# Side chains at the interface of a minibinder and RsfS

The target is the ribosomal silencing factor RsfS, a protein that keeps the large and small ribosomal subunits from joining.

Target sequence: MLSDMESIRSTIEEIIDQNKGHDIVTFDVQNKTVIAKYMIIASGDSSRHVKALAEHVIKSLKPHDKIDVEGMDEGNWVVLNFQGIMVHIFRPEVREYYKIEELWN

Our starting binder, a helical protein of 92 residues: VAVLKYMLRLLLKEIIKLGNNPDLKDPKEKKIVKADKKAVQYMIKVLEKIAAKGTINGKDLKFIKKALQEIIFIATEIDQIVNAVEERVANS

Co-folded model of the target and the binder:
């Protein structure tokens, strides 16, 4: 079972990688912010690919606990939140505009 | 817009939780928490207006980018206050 935060994080990263998500970056923000423990940032090649990546992660995690999902309708920026692991899946040009990972360095 | 509203609502929950903490006694920290709550509430209202009009112009995009930066700043600031409160309780 996915009962360990690091095991869950690793599983999410593997799902994204196996389904051809790219530029996967993970931040440990447990001691930096109140809104997340980990932030995983990844890119998909298109809106359809971004949605597919999100769907694969949701399918794996949903049986175990509640998962928050936003942005799935458009697929330009999807956020998933599972037990404080916040996953951001972007189209590349959207990721470049917001530069979310630079805000955590 | 939906992603940022989600993040702001999550942050607002944490701000309200800190604001209701009986161990939050420092007047300077209380003032910061109150100001951050107002700032988050304001950003939510603006994003709701942007979503309601159905189109996003360049001014809206700049606001959304700025709002993301503010979410990260405020979330960090609130975390620092939470940690300071917990440390004071642990040492009392």

The site on RsfS comprises a sheet (Asp68, Glu70, Trp77, Val79, Asn81, Met86, His88), a loop (Gln30 to Ile35) and a helical patch (Tyr97, Tyr98, Ile100, Leu103, Trp104). The binder approaches with its first and third helices.

All structures and binding changes here are computed, and none has been confirmed by measurement. Each mutant is compared with the parent sequence, the best design so far, which is replaced only when a mutant improves on it.

## The sheet, the loop and the helical patch

Problem: Does V3S/Y6E make the binder–target association less stable?

Solution: Yes, it is predicted to be far less stable. In the parent sequence, Val3 rests on the target's Glu70, Trp77 and Val79, while Tyr6 hydrogen-bonds to target Asp68 and Asn81. The mutant cannot be placed reliably, but lost packing and a new acid beside two target acids are plausible causes.

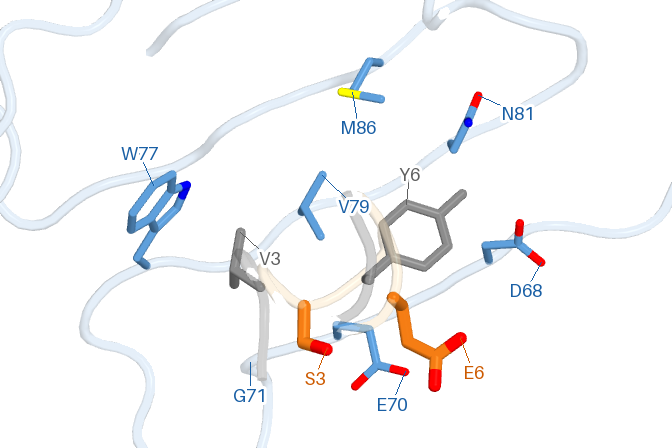
V3S/Y6E laid onto the parent pose near target Asp68, Glu70, Trp77 and Asn81, with old side chains gray, new ones orange and target residues blue. Only one of the repeated predictions is pictured each time, with dashes for its possible hydrogen bonds; a bond that most other predictions lack is treated as absent in the text.

Problem: What would you expect if A75G/T76S were applied to the binder?

Solution: Expect much weaker binding. The parent's Ala75 makes a backbone hydrogen bond with target Val34 and touches Ile35, and its Thr76 bonds to the backbone of target Lys32. No dependable pose emerges for the mutant, and we cannot apportion the loss between the substitutions.

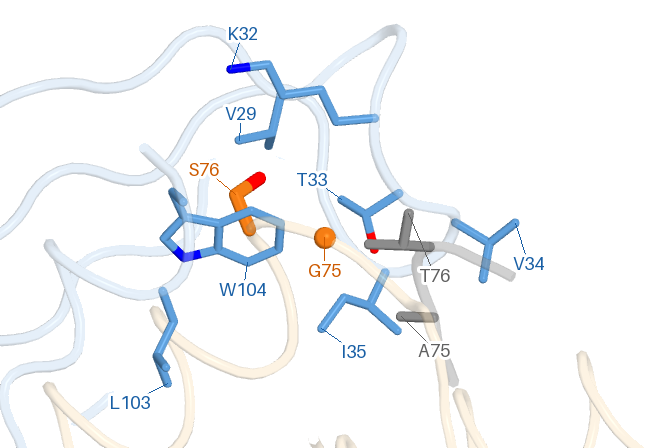
A75G/T76S superimposed on the parent pose, beside target Lys32, Val34 and Ile35.

Problem: What is the effect of K65H/Q69M/I78V on binding?

Solution: Negative, by prediction. Binder Lys65 lies along target Tyr97 and Tyr98 and bonds to the Tyr97 backbone, whereas histidine hardly reaches either. Binder Met69 only grazes target Leu103, which glutamine contacts, although Val78 still meets target Val34. Binder Leu61 also loses its bond to Tyr97, suggesting a looser hold on the helical patch.

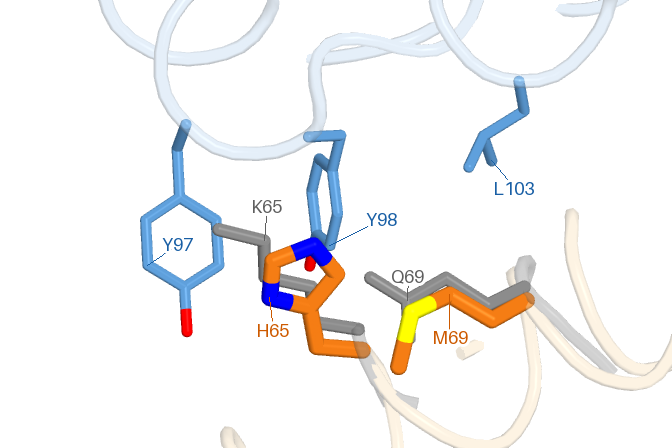
K65H and Q69M with target Tyr97, Tyr98 and Leu103.

Problem: Does A2K/Y6I/L10A destabilize the complex?

Solution: Yes, the computed loss is large. Binder Lys2 gains a salt bridge to target Asp73, and Ala10 gives up only faint contacts. Binder Ile6 still lies on the sheet but cannot make tyrosine's hydrogen bonds. That makes position 6 a suspect, though this mutant does not isolate it.

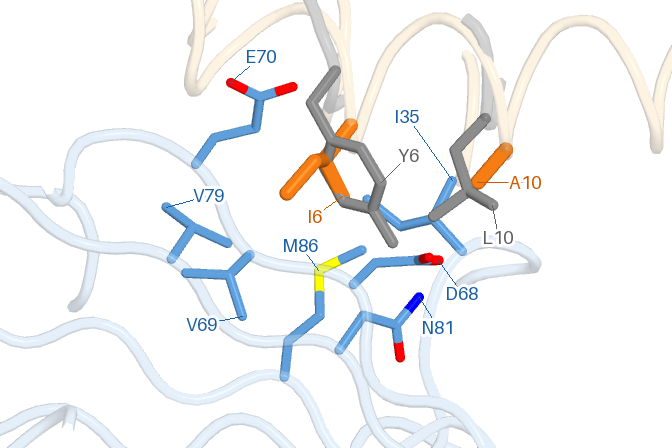
Y6I and L10A with target Ile35, Asp68, Val79 and Asn81.

Problem: What should we expect from V3P?

Solution: Expect roughly unchanged binding. Proline keeps valine's contacts with target Trp77 and Val79 and trades Glu70 for Gly71. It is probably tolerated because a helix's first turn does not need the backbone NH that proline lacks.

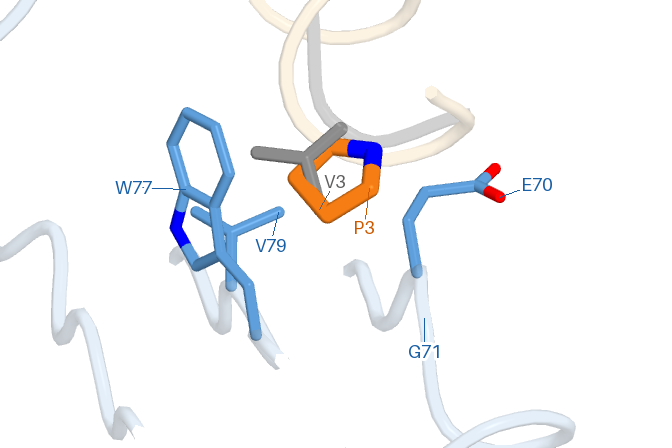
V3P with target Glu70, Gly71, Trp77 and Val79.

Problem: What is the effect of I64N/L68I/A75E, in brief?

Solution: Strongly negative, the prediction says. The parent's Ile64 touches target Tyr98, and its Leu68 nestles among target Trp77, Tyr98, Ile100 and Leu103. Without a trustworthy mutant pose, we can only infer that added polarity, altered branching or a charge near target Ile35 suits these nonpolar surfaces poorly.

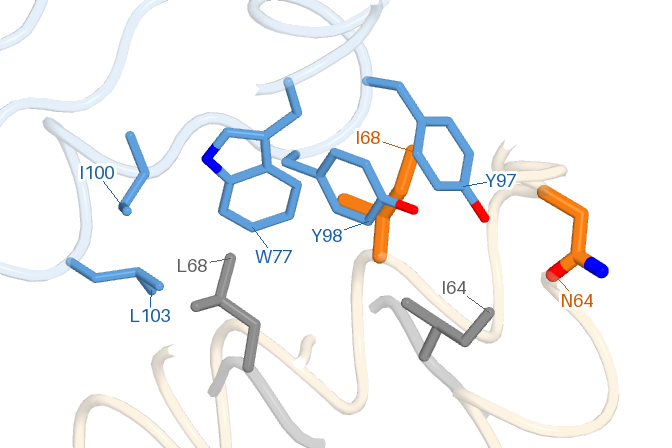
L68I and I64N laid onto the parent pose, with target Trp77, Tyr98, Ile100 and Leu103.

## Around the loop and the rim of the site

Problem: Does V3P/A75G/D79L make association less stable?

Solution: No, modelled association becomes more stable, and this becomes the parent sequence. Binder Leu79 covers target Lys32, Thr33 and Val34, as aspartate does, and also reaches Asn31. Binder Gly75 keeps the backbone bond to Val34 but leaves target Ile35. Since V3P alone is neutral, leucine's nonpolar surface is a likely, though unproven, source of the gain.

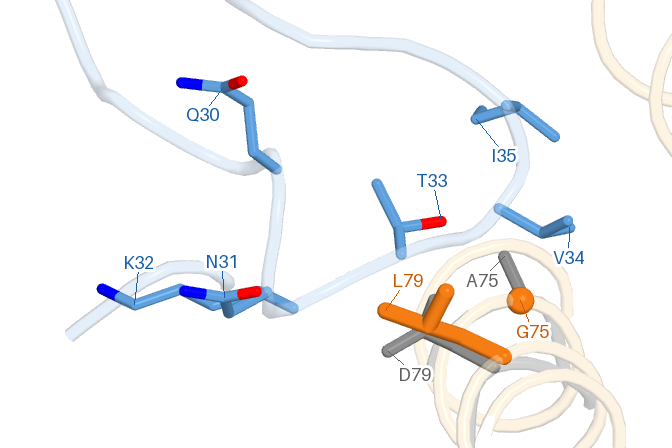
D79L and A75G along the target loop from Gln30 to Ile35.

Problem: What would you expect of T76N/V82K?

Solution: Expect stronger binding, and both substitutions carry forward. Like threonine, binder Asn76 bonds to the backbone of target Lys32. Binder Lys82 brushes target Val34, where valine has no lasting contact. These small differences do not readily explain the gain.

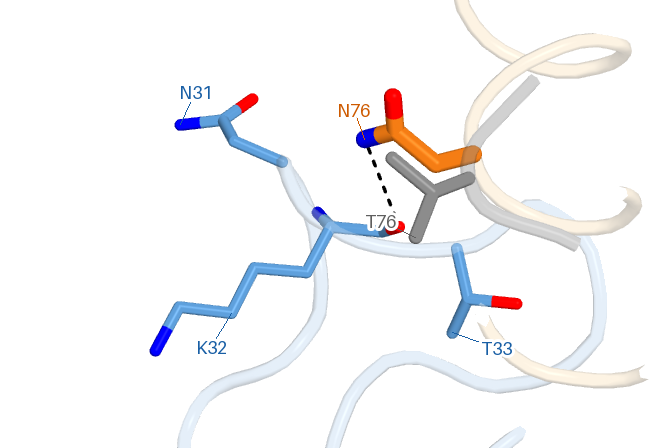
T76N with target Asn31, Lys32 and Thr33.

Problem: How does P3F affect binding?

Solution: Negatively, and by a wide predicted margin. Phenylalanine still meets target Trp77 and Val79 but loses Gly71, and binder Met7 parts from target His88. Valine and proline both fit here, so the large ring may wedge the first helix away from the sheet.

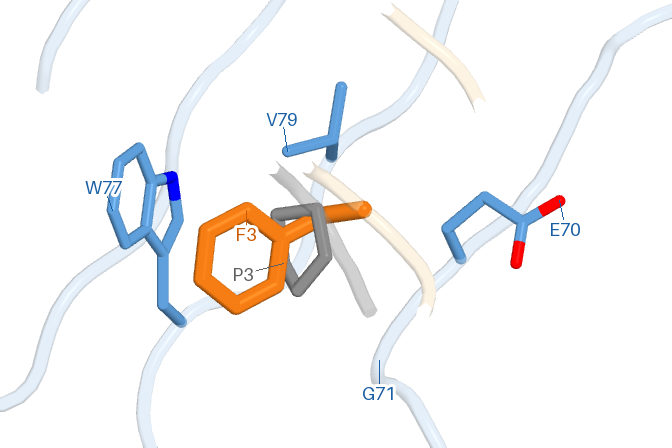
P3F with target Gly71, Trp77 and Val79.

Problem: Does I16E/M43L make the complex less stable?

Solution: No, computed stability is about the same. Position 16 in the binder's first helix and position 43 in its second make no persistent contact with RsfS, before or after substitution.

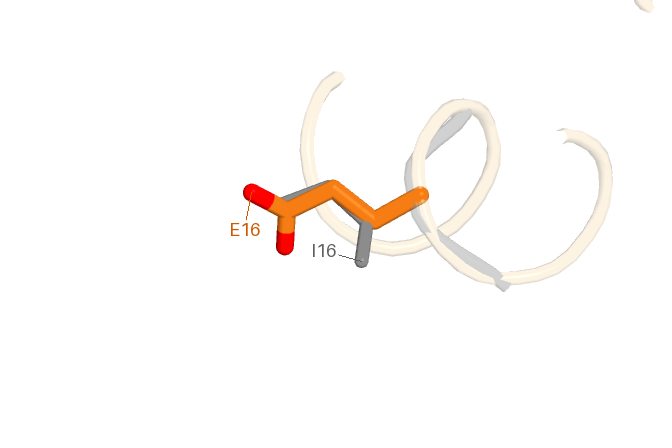
I16E, with no target residue near enough to draw.

Problem: What would you expect if we applied L79E?

Solution: Expect far weaker binding. Glutamate keeps none of leucine's steady contacts with the loop. The binder shifts, and its Leu61, Ile64 and Lys65 lose packing against the target's tyrosines. New contacts from the first helix apparently cannot compensate. A charged side chain probably prefers water to this stretch of loop.

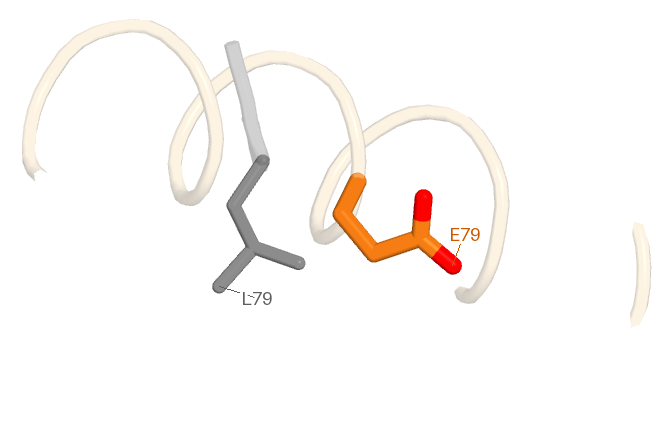
L79E with the parent binder laid onto the new pose and no target residue close enough to show.

Problem: What is the effect of A2Y?

Solution: Neutral, as modelled. Alanine and tyrosine alike only skim target Glu70 and Gly71, so the added ring at the binder's tip seems to find nothing to lie against.

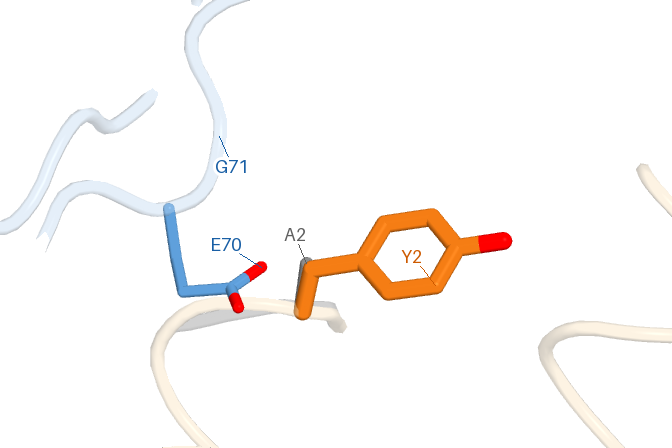
A2Y with target Glu70 and Gly71.

## Along the binder's first and third helices

Problem: Does I72A make association less stable?

Solution: No, it is predicted to become more stable, and Ala72 joins the parent sequence. Alanine touches target Leu103 and Trp104 just as isoleucine does, so the contacts alone give no explanation. Perhaps a methyl group fits with less crowding, and alanine also favors a helix more than isoleucine does.

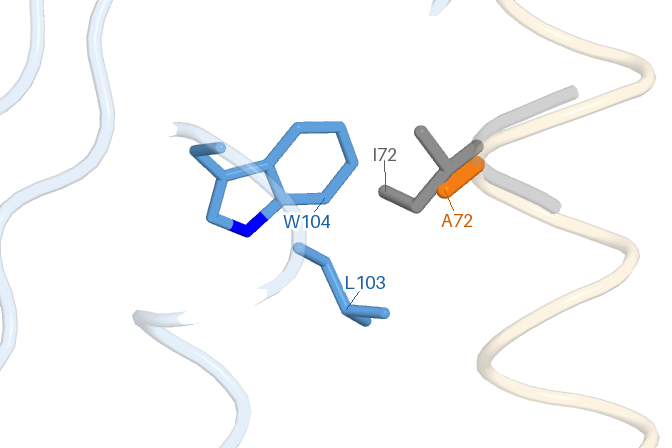
I72A with target Leu103 and Trp104.

Problem: What would you expect from Y6D?

Solution: Expect much weaker binding. Aspartate keeps a hydrogen bond to target Asn81 but loses the one to Asp68, covers less of the sheet and brings a negative charge close to Glu70. Repulsion and the missing ring probably both matter, consistent with the mutants carrying glutamate or isoleucine here.

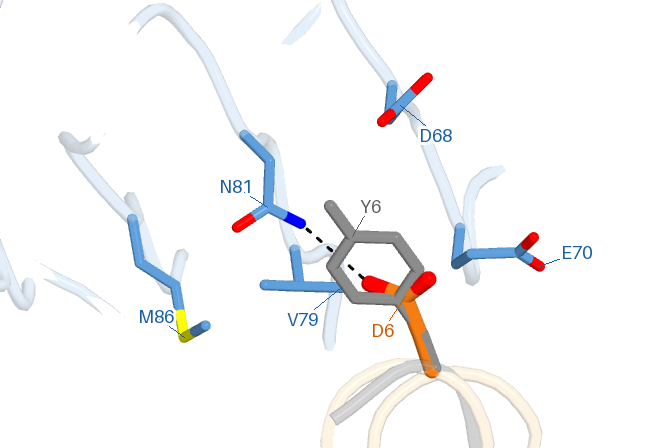
Y6D with target Asp68, Glu70, Val79 and Asn81.

Problem: What is the effect of P3V/I56E/L79D?

Solution: Negative, according to the computation. Binder Val3 resumes its original contacts, and Glu56, in a binder loop, stays clear of RsfS. Binder Asp79 holds target Thr33 and Val34 but gives up Asn31 and Lys32. Although binder Leu61 and Lys65 gain bonds to target Tyr97, reduced coverage of the loop may outweigh them.

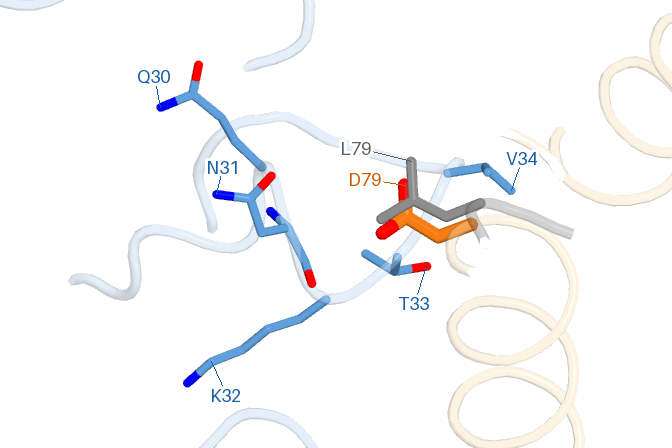
L79D beside the target loop from Gln30 to Val34.

Problem: Does I78T destabilize the association?

Solution: No, predicted stability is about the same, so the parent sequence keeps isoleucine. Both side chains lean on target Val34, and threonine's similar branching apparently suffices.

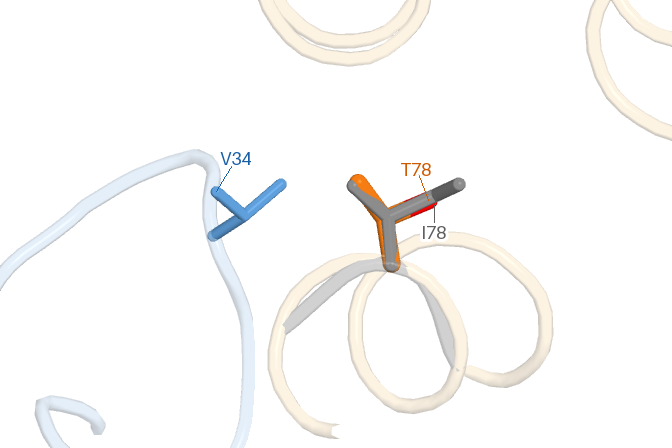
I78T with target Val34.

Problem: What should we expect of Y6F/L61I?

Solution: Expect weaker binding. Binder Phe6 keeps the ring's packing but, lacking a hydroxyl, loses the bonds to target Asp68 and Asn81. Binder Ile61 still touches target Tyr97, while Met7 slips off target Trp77. The hydroxyl is the simplest explanation, though L61I may contribute.

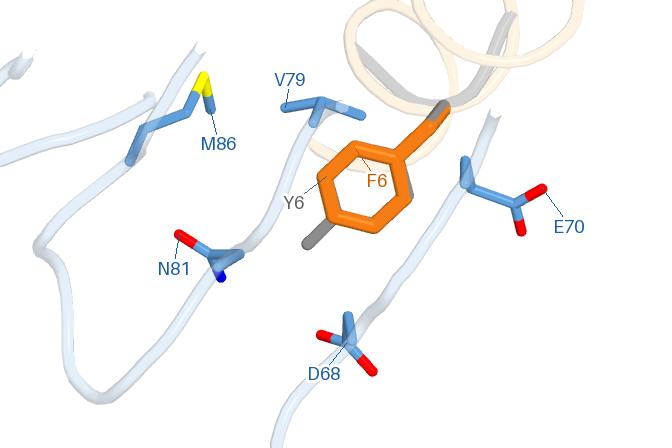
Y6F with target Asp68, Glu70, Val79 and Asn81.

Problem: What is the effect of I64M on binding?

Solution: Positive, by prediction, and the substitution is kept. Methionine contacts target Tyr98 as isoleucine does, but binder Leu61 and Lys62 gain backbone hydrogen bonds to target Tyr97, and binder Leu4 meets target Trp77. The flexible, unbranched side chain may let the third helix settle more closely.

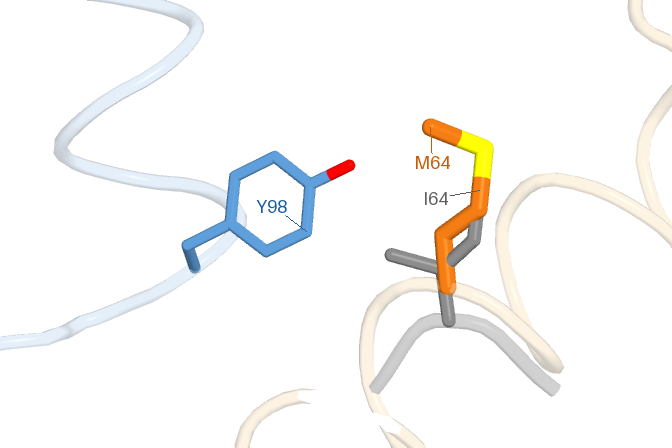
I64M with target Tyr98.

## The interface as a whole

The best design carries V3P/I64M/I72A/A75G/T76N/D79L/V82K. It is predicted to bind far better than the starting design, and its interface is modelled with confidence.

Its sequence: VAPLKYMLRLLLKEIIKLGNNPDLKDPKEKKIVKADKKAVQYMIKVLEKIAAKGTINGKDLKFMKKALQEIAFIGNEILQIKNAVEERVANS

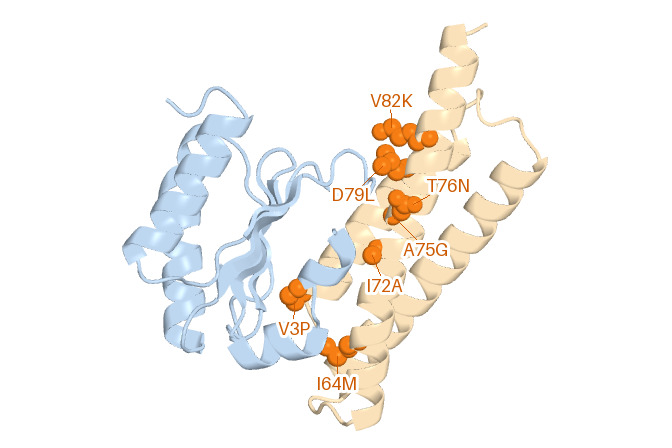
The whole final complex, with RsfS pale blue, the binder pale orange and side chains that differ from the start as orange spheres.

So what does RsfS want from a binder? On the sheet, the predictions favor tyrosine at binder position 6, with a ring for packing and a hydroxyl for target Asp68 and Asn81. Position 3 suits a compact valine or proline, and binder Leu4 and Met7 add nonpolar contacts nearby.

On the helical patch, they favor methionine at binder position 64 and alanine at 72 over isoleucine at either. Binder Leu61, Lys65 and Leu68 also carry this surface, though none is varied alone. Along the loop, the favored designs have leucine at binder position 79 and hydrogen bonds from positions 75 and 76 to the target backbone, while position 78 accepts isoleucine or threonine.

The predictions argue against an acid at binder position 6 or 79, a bulky ring at position 3, and combinations that draw the third helix away from the target's Tyr97 and Tyr98.